Substitutions in a nanobody designed against ribonuclease H

A phenylalanine on a β-strand of ribonuclease H from Araneus ventricosus lies at the heart of the site considered here, where side chains from CDR1 and CDR3 of a designed nanobody (VHH) converge. All structures and effects on binding are computed predictions, not measurements.

Target sequence: MNPIFIYYTDGSKTDGRTGCGIALFRGGEEIKTLSIRLNNDSSVFMAEAYAIKIALLEAQSLNDSTIPVHIFTDSMSVLKSLEAVNDRFQIITDIKTISENLNCSFHWIKAHVGTHGNERADILAKEATYKDDVDVFLGTP

Starting nanobody: QVQLVESGGGLVQAGGSLRLSCAASGSISNIYIMGWYRQAPGKQRELVAAITDKGDIEYADSVKGRFTLSRDNAKNTVYLQMNSLKPEDTAVYYCNVIAGGEYWGQGTQVTVSS

In silico complex, binder last:
């Protein structure tokens, strides 16, 4: 039976600084984390979407496209954008395109209610906002 | 809030069988993942088996071929059939549910005597 990959993703903006957090779980254990500082003019929406895009790219690089991947986010706005027929943002189109080649599902989870993986992603996103150097420059939406 | 009610634990001889059940109740939205973890004294909690809302199942290597996980979506209940039990399976077994949040049962003791 194939393993199940669970990603928790989050975006954060602190004092004008924007960051992403990604935590990968397999077999109930945290096996990989990413903390990514974005350019300051990135919105929280873009940070949350970028965290999801990176989770998908990581999933694509780590496993067979048939392995189930579950992506958890507390961003209802990103999830609603993924459901929309017409995309306003290229990053949403990118997520849709990558996901077509994976066995993936997107799930909403409530923020700040003690879900361990979501707390981990939140911490990683906040840590990213404190970095001095920008890791990734996103285009203007 | 979601409440989890676990049942089916107990004492059994090696080679025997037990069936655990976990029923989720309360303010339930979509339940994405249900499963079982276990923790023996002095050890870290480990995944035993998990099943998704799409029916994908993961088992720990130590239980493959002996344990079977199934899910009744109408009852929001997950079952763990544990066959060919070994003393190494002795642990507290915890139900875990991921929905709009993450929820844990109180734990049920499984003891396998030689």
């Amino acid at each position: 039976m194939n393993p199940i990959f669970i990603y928790y993703t989050d975006g954060s903006k602190t004092d004008g600084r924007t960051g992403c957090g990604i935590a990968l779980f397999r077999g109930g254990e945290e096996i990989k984390t990413l903390s990514i500082r974005l350019n300051n003019d990135s919105s929280v929406f873009m940070a949350e979407a970028y965290a999801i895009k990176i989770a998908l790219l990581e999933a694509q690089s780590l496993n067979d496209s048939t392995i189930p991947v579950h992506i958890f986010t507390d961003s209802m706005s990103v999830l609603k954008s993924l459901e929309a027929v017409n995309d306003r943002f290229q990053i949403i189109t990118d997520i849709k395109t990558i996901s077509e080649n994976l066995n993936c599902s997107f799930h909403w989870i409530k923020a700040h209610v003690g879900t361990h993986g979501n707390e981990r992603a939140d911490i990683l996103a906040k840590e990213a906002t404190y970095k001095d150097d920008v890791d990734v420059f996103l285009g203007t939406p | 809030q979601v409440q989890l009610v676990e049942s089916g634990g107990g004492l059994v001889q090696a080679g025997g069988s037990l069936r655990l059940s976990c029923a989720a109740s309360g303010s339930i939205s979509n339940i994405y993942i249900m499963g079982w973890y276990r923790q023996a004294p002095g050890k870290q909690r480990e995944l035993v088996a998990a099943i998704t809302d799409k029916g994908d199942i993961e088992y720990a290597d130590s239980v493959k071929g002996r344990f079977t996980l199934s899910r009744d979506n109408a009852k929001n209940t997950v079952y763990l059939q544990m066959n060919s039990l070994k003393p190494e399976d002795t642990a507290v077994y915890y139900c875990n549910v991921i929905a709009g949040g993450e929820y844990w049962g109180q734990g049920t003791q499984v003891t396998v005597s030689s």

Numbering is sequential along each chain and follows no antibody scheme. In the starting model, that phenylalanine, target Phe72, meets binder Tyr32, Ile33 and Ile98. CDR2 lies against the target's N-terminal segment, Pro68 and His70, while CDR3 hydrogen-bonds to target Lys110, Thr115 and His116. Each trial is made from, and compared with, the best design so far, called the baseline.

Trial 1. G100E, in CDR3, makes the modelled interaction much stronger. Glycine and glutamate form the same main-chain hydrogen bond with target Lys110, so the contacts do not explain the gain. A negative charge near that lysine may be favorable, or replacing glycine may steady the loop. Glu100 is carried forward.

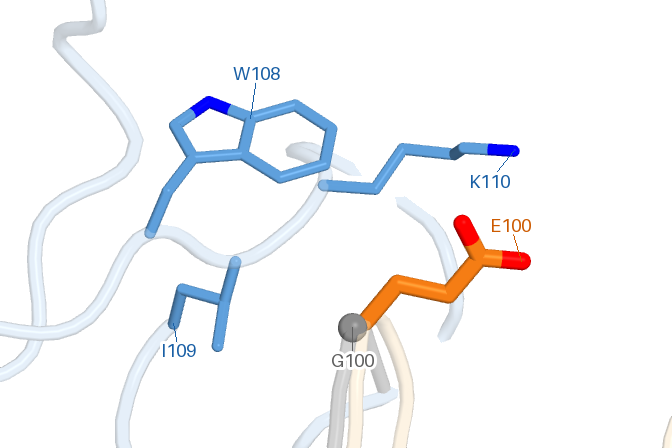
G100E beside target Trp108, Ile109 and Lys110, with the old side chain in gray, the new one in orange and target residues in blue. Each close-up shows one of several predicted models, with close polar atoms joined by dashes; some don't hold up in repeat predictions, and the text doesn't count them.

Trial 2. With D56M in CDR2 and E102R in CDR3, predicted affinity is far lower. In the baseline, binder Asp56 rests against target Pro68, and binder Glu102 hydrogen-bonds to target Thr115 and His116. The variant cannot be placed reliably on the target. Removing both acids and adding a base may upset the electrostatics, but neither substitution can be singled out, and neither is kept.

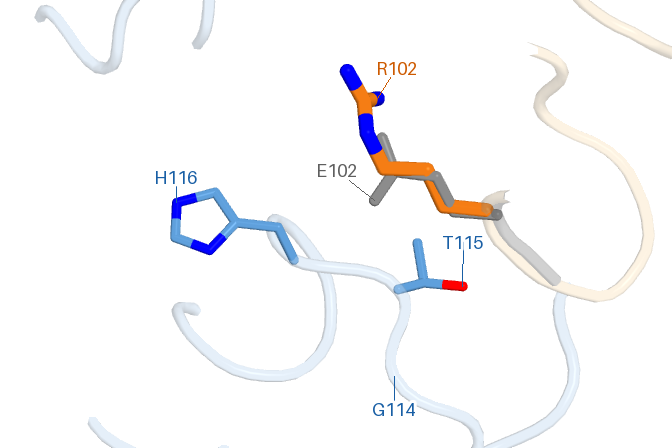
E102R laid onto the earlier design's pose, near target Gly114, Thr115 and His116.

Trial 3. E58N in CDR2 together with G101A in CDR3 is predicted to be very harmful. Beforehand, binder Glu58 lies against target Pro3 and Ile4, while binder Gly101 only grazes target Val113 and Thr115. Afterwards the model settles on no dependable arrangement, which leaves the cause open. The baseline stands.

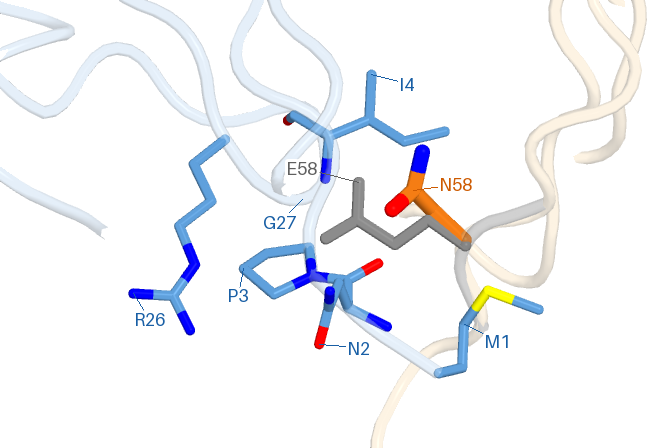
E58N laid onto the earlier design's pose, near target Pro3, Ile4, Arg26 and Gly27.

Trial 4. Y32W in CDR1 combined with G101R in CDR3 is expected to help. Binder Trp32 lies against target Phe72 and His107 as the tyrosine did, though without its hydrogen bond to the target Trp108 backbone. Where glycine made little contact, binder Arg101 rests on target Val113 and hydrogen-bonds to its backbone. Binder Glu58 also gains a salt bridge with target Arg26. The arginine's reach is a plausible contributor, but this trial does not separate the substitutions. Both enter the baseline.

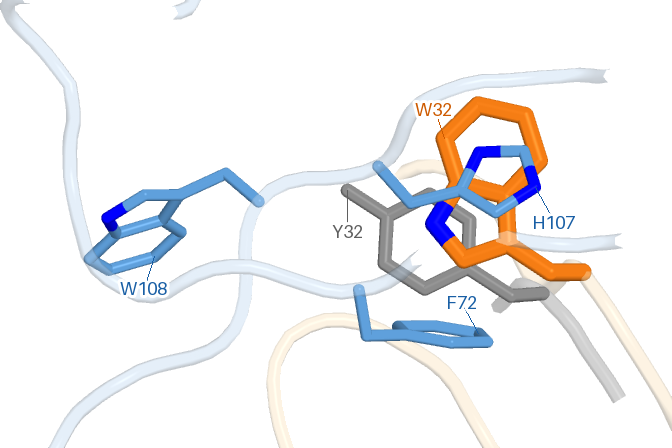
Y32W with target Phe72, His107 and Trp108.

Trial 5. W32Y and E100G, which restore starting residues in CDR1 and CDR3, weaken the modelled interaction. Either aromatic at binder position 32 contacts target Phe72 and His107. Binder Gly100 keeps the main-chain bond to target Lys110 but lacks the contact that Glu100 now makes with target Trp108, and the salt bridge to target Arg26 disappears. Neither reversion is adopted.

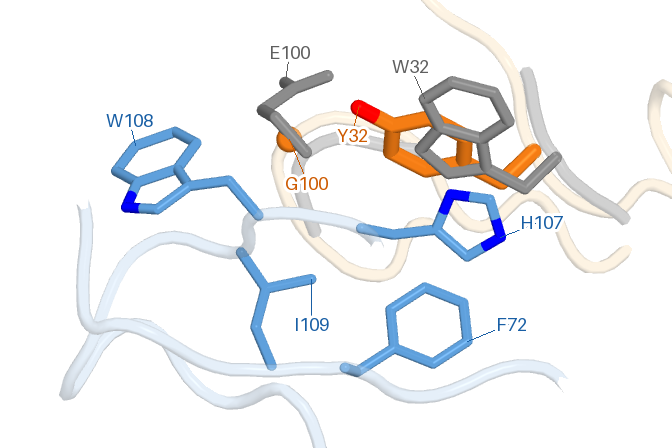
W32Y and E100G with target Phe72, His107, Trp108 and Ile109.

Trial 6. E100G alone lowers predicted affinity greatly. The contact with target Trp108 is again lost, and binder Glu58 gives up its interactions with target Pro3, Arg26 and the Ile4 backbone. New contacts in CDR1 and CDR2 evidently do not compensate, so Glu100 stays. Because the loss is milder in trial 5, where Tyr32 is also present, these trials give no evidence that tryptophan outperforms tyrosine.

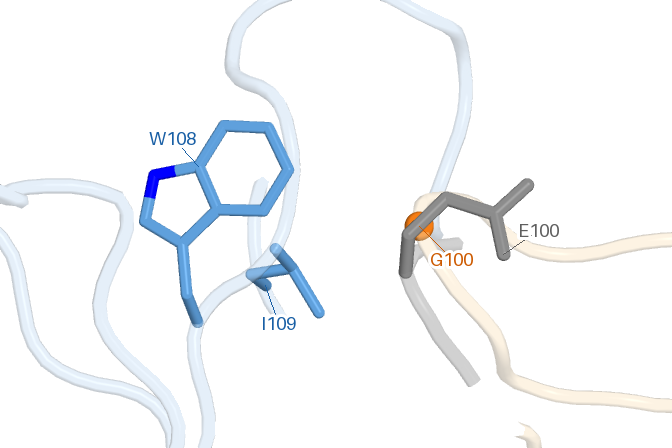
E100G with target Trp108 and Ile109.

Trial 7. D53N, in CDR2, leaves predicted affinity about the same. The aspartate only brushes target His70, and the similarly sized asparagine brushes His70 and His107. Contacts elsewhere rearrange with no net effect, suggesting that the charge at this peripheral position matters little. The baseline retains Asp53.

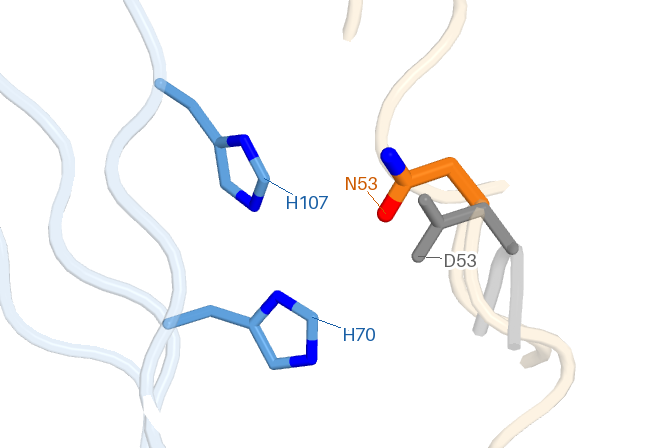
D53N with target His70 and His107.

Trial 8. The pair N30R in CDR1 and D56E in CDR2 is predicted to be helpful. Binder position 30 has no persistent target contact before or after. Binder Glu56, a methylene longer than aspartate, keeps the contact with target Pro68, reaches Ile4 and hydrogen-bonds to His70. Elsewhere the binder gains contacts with target Phe72, Trp108 and His116, while its Glu58 loses some, including the salt bridge. The longer acid is the more visible explanation, although a contribution from Arg30 cannot be excluded. Both substitutions are carried forward.

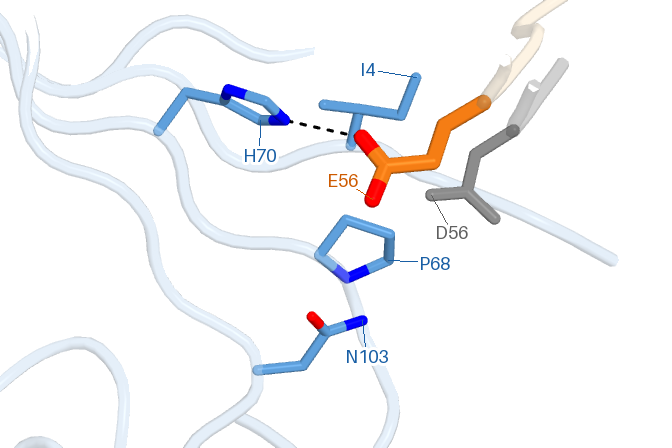
D56E with target Ile4, Pro68, His70 and Asn103.

Trial 9. E100I and E102Y, both in CDR3, are together expected to hurt badly. The baseline glutamates engage target Trp108 and Lys110, and Thr115 and His116, respectively, whereas the variant yields no trustworthy complex. This largely polar stretch of the target may suit acids better than hydrophobic or aromatic side chains. Both glutamates remain.

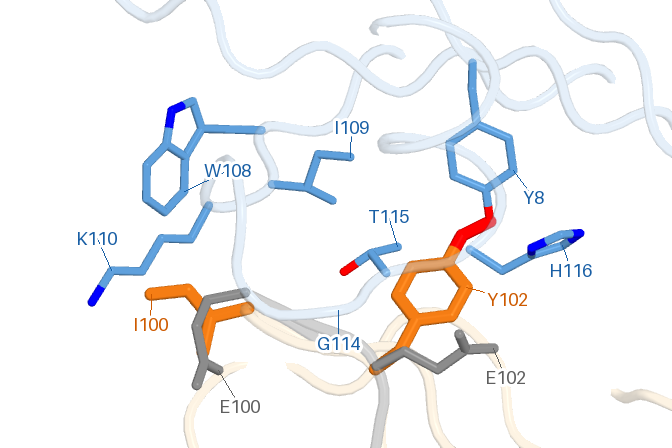
E100I and E102Y with target Trp108, Lys110, Thr115 and His116.

Trial 10. After I33L in CDR1 and E58L in CDR2, the modelled interaction gets much weaker. In the baseline, binder Ile33 fits against target Ile6 and Phe72, and binder Glu58 touches target Ile4 and hydrogen-bonds to the Gly27 backbone. Leucine changes the branching at the first position and removes the polar group at the second. Either could matter, but the variant's placement is too uncertain to tell, and it is dropped.

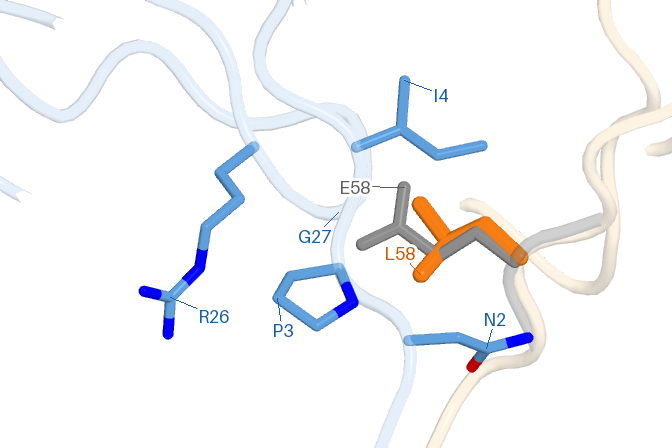
E58L laid onto the earlier design's pose, near target Pro3, Ile4, Arg26 and Gly27.

Trial 11. R101W with E102S, in CDR3, gives lower predicted affinity. Their predecessors' hydrogen bonds to target Val113, Thr115 and His116 are gone, and the nanobody docks differently. Binder Trp101 lies against the target's Lys53, Asp94 and Ile98, and binder Ser102 skims target Leu57, Gln60 and Ser61. The shift suggests that the original pair helps locate CDR3. The baseline is unchanged.

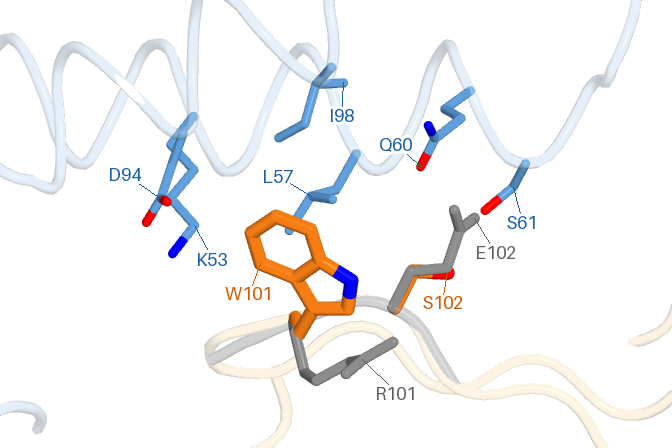
R101W and E102S, with the old binder laid onto the new pose, near target Lys53, Leu57, Gln60, Asp94 and Ile98.

Trial 12. R101N on its own is predicted to be harmful. Asparagine still touches target Val113 but does not reproduce the arginine's hydrogen bond to that residue's backbone, probably because it is too short. This supports a role for binder Arg101, which is retained.

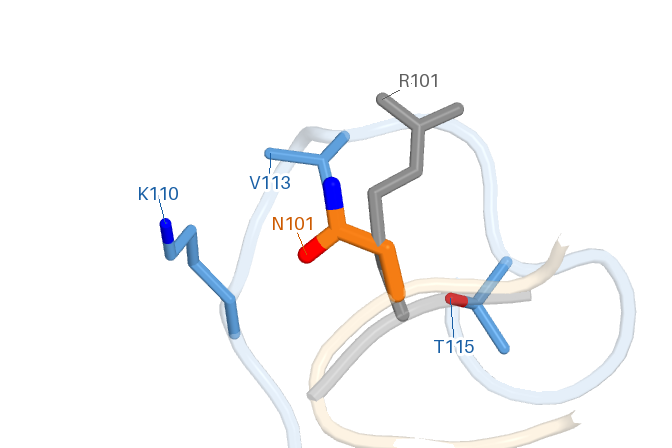
R101N with target Lys110, Val113 and Thr115.

Trial 13. I33F in CDR1 and E56Y in CDR2 sharply reduce predicted affinity. No reliable binding geometry emerges. A rigid ring may crowd target Ile6 and Phe72 where binder Ile33 fits, or fail to match the bond from binder Glu56 to target His70. The effects cannot be separated, and neither substitution is kept.

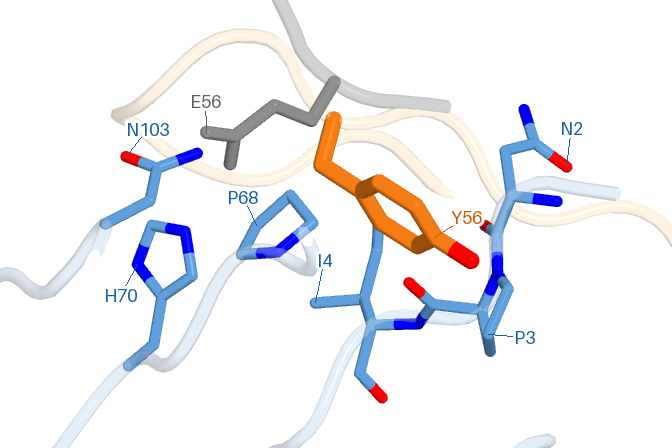
E56Y laid onto the earlier design's pose, near target Ile4, Pro68 and His70.

Trial 14. With R101T and E102I in CDR3, the modelled interaction gets weaker. As in trial 11, the bonds to target Val113, Thr115 and His116 are lost and the nanobody sits differently. Binder Thr101 scarcely reaches target Leu57, while binder Ile102 rests on target Leu57 and Gln60. These short, branched residues seem unable to hold the original arrangement, and the baseline stands.

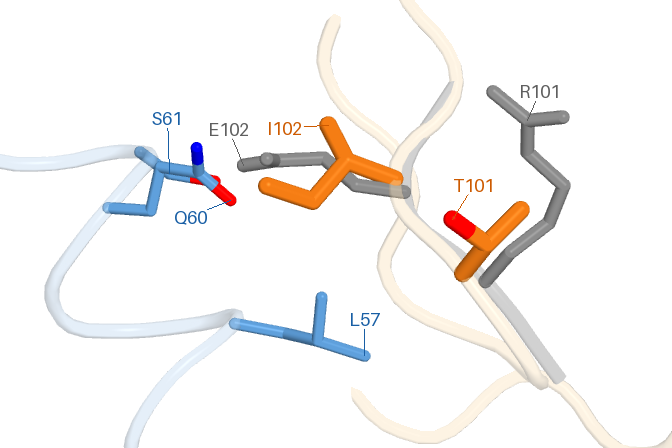
R101T and E102I, with the old binder laid onto the new pose, near target Leu57, Gln60 and Ser61.

Trial 15. E100I by itself is expected to hurt greatly. Isoleucine preserves both the contact with target Trp108 and the main-chain bond to target Lys110, so the contacts do not account for the loss. Since glycine and isoleucine both fare poorly, the likely requirement is glutamate's charge or polarity more than its bulk, although no salt bridge is seen here. Binder Glu100 is kept.

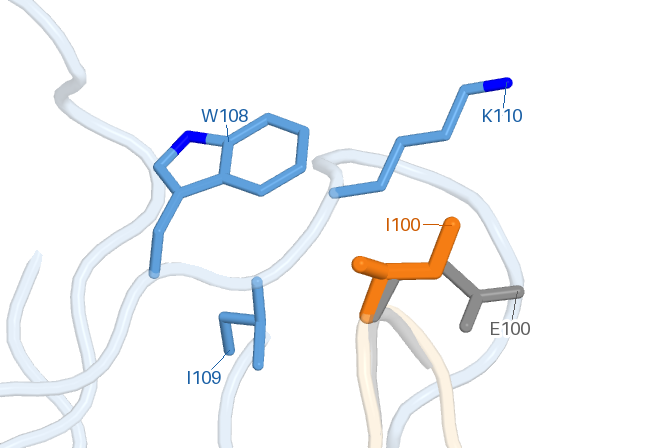
E100I with target Trp108, Ile109 and Lys110.

Trial 16. D53N plus E56A, both in CDR2, is predicted to be very harmful. Binder position 53 remains marginal. Binder Ala56 hardly reaches target Ile4 and Pro68 and loses the hydrogen bond to His70, and binder Trp32 loses its bond to target Trp108. D53N appears harmless in trial 7, albeit on an earlier baseline, so shortening Glu56 is the probable cause. Neither substitution is adopted.

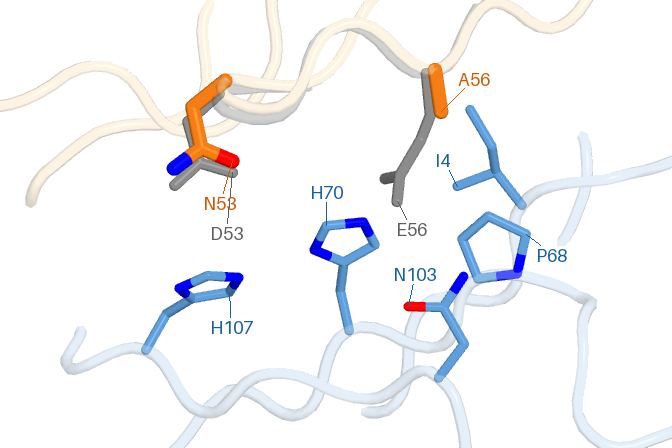
D53N and E56A with target Ile4, Pro68, His70 and His107.

Trial 17. For I98L with E102P, in CDR3, predicted affinity is far lower. Leucine at binder position 98 still meets target Phe72. Binder Pro102 lies along target Val113, Gly114 and Thr115 but forms none of the glutamate's hydrogen bonds, and binder Ile33 parts from target Ile6. Proline has neither a backbone NH nor a polar side chain, which may explain the result, though leucine could contribute. The variant is discarded.

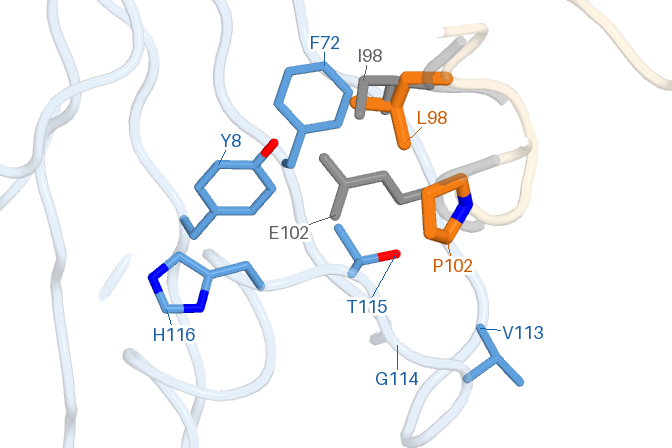
I98L and E102P with target Phe72, Val113, Gly114, Thr115 and His116.

The best design overall is that of trial 8, carrying N30R, Y32W, D56E, G100E and G101R. Its predicted affinity is far higher than that of the starting nanobody, and its interface is modelled with confidence.

Final nanobody: QVQLVESGGGLVQAGGSLRLSCAASGSISRIWIMGWYRQAPGKQRELVAAITDKGEIEYADSVKGRFTLSRDNAKNTVYLQMNSLKPEDTAVYYCNVIAEREYWGQGTQVTVSS

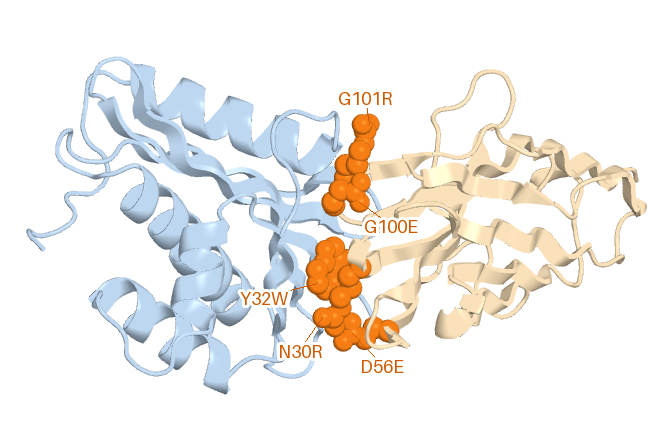
The whole final complex, with the target in pale blue, the binder in pale orange and side chains that differ from the start as orange spheres.

The predictions favor a hydrophobic center flanked by long, polar side chains. Target Phe72 is covered by an aromatic residue at binder position 32 and isoleucines at 33 and 98. In CDR3, glutamate at 100, beside target Trp108 and Lys110, is the best-supported preference. Arginine at 101 reaches the backbone of target Val113, and glutamate at 102 bonds to target Thr115 and His116. In CDR2, glutamate at 56 spans target Ile4, Pro68 and His70. Binder Thr52, Glu58 and framework Leu47 complete the surface, while positions 30 and 53 make little or no contact.

The predictions disfavor glycine or isoleucine at binder position 100, the shorter asparagine at 101 and, probably, truncation at 56. They also argue against reshaping the isoleucines at 33 and 98 or removing the acids at 58 and 102, although those positions change only in paired substitutions and their individual requirements are less certain.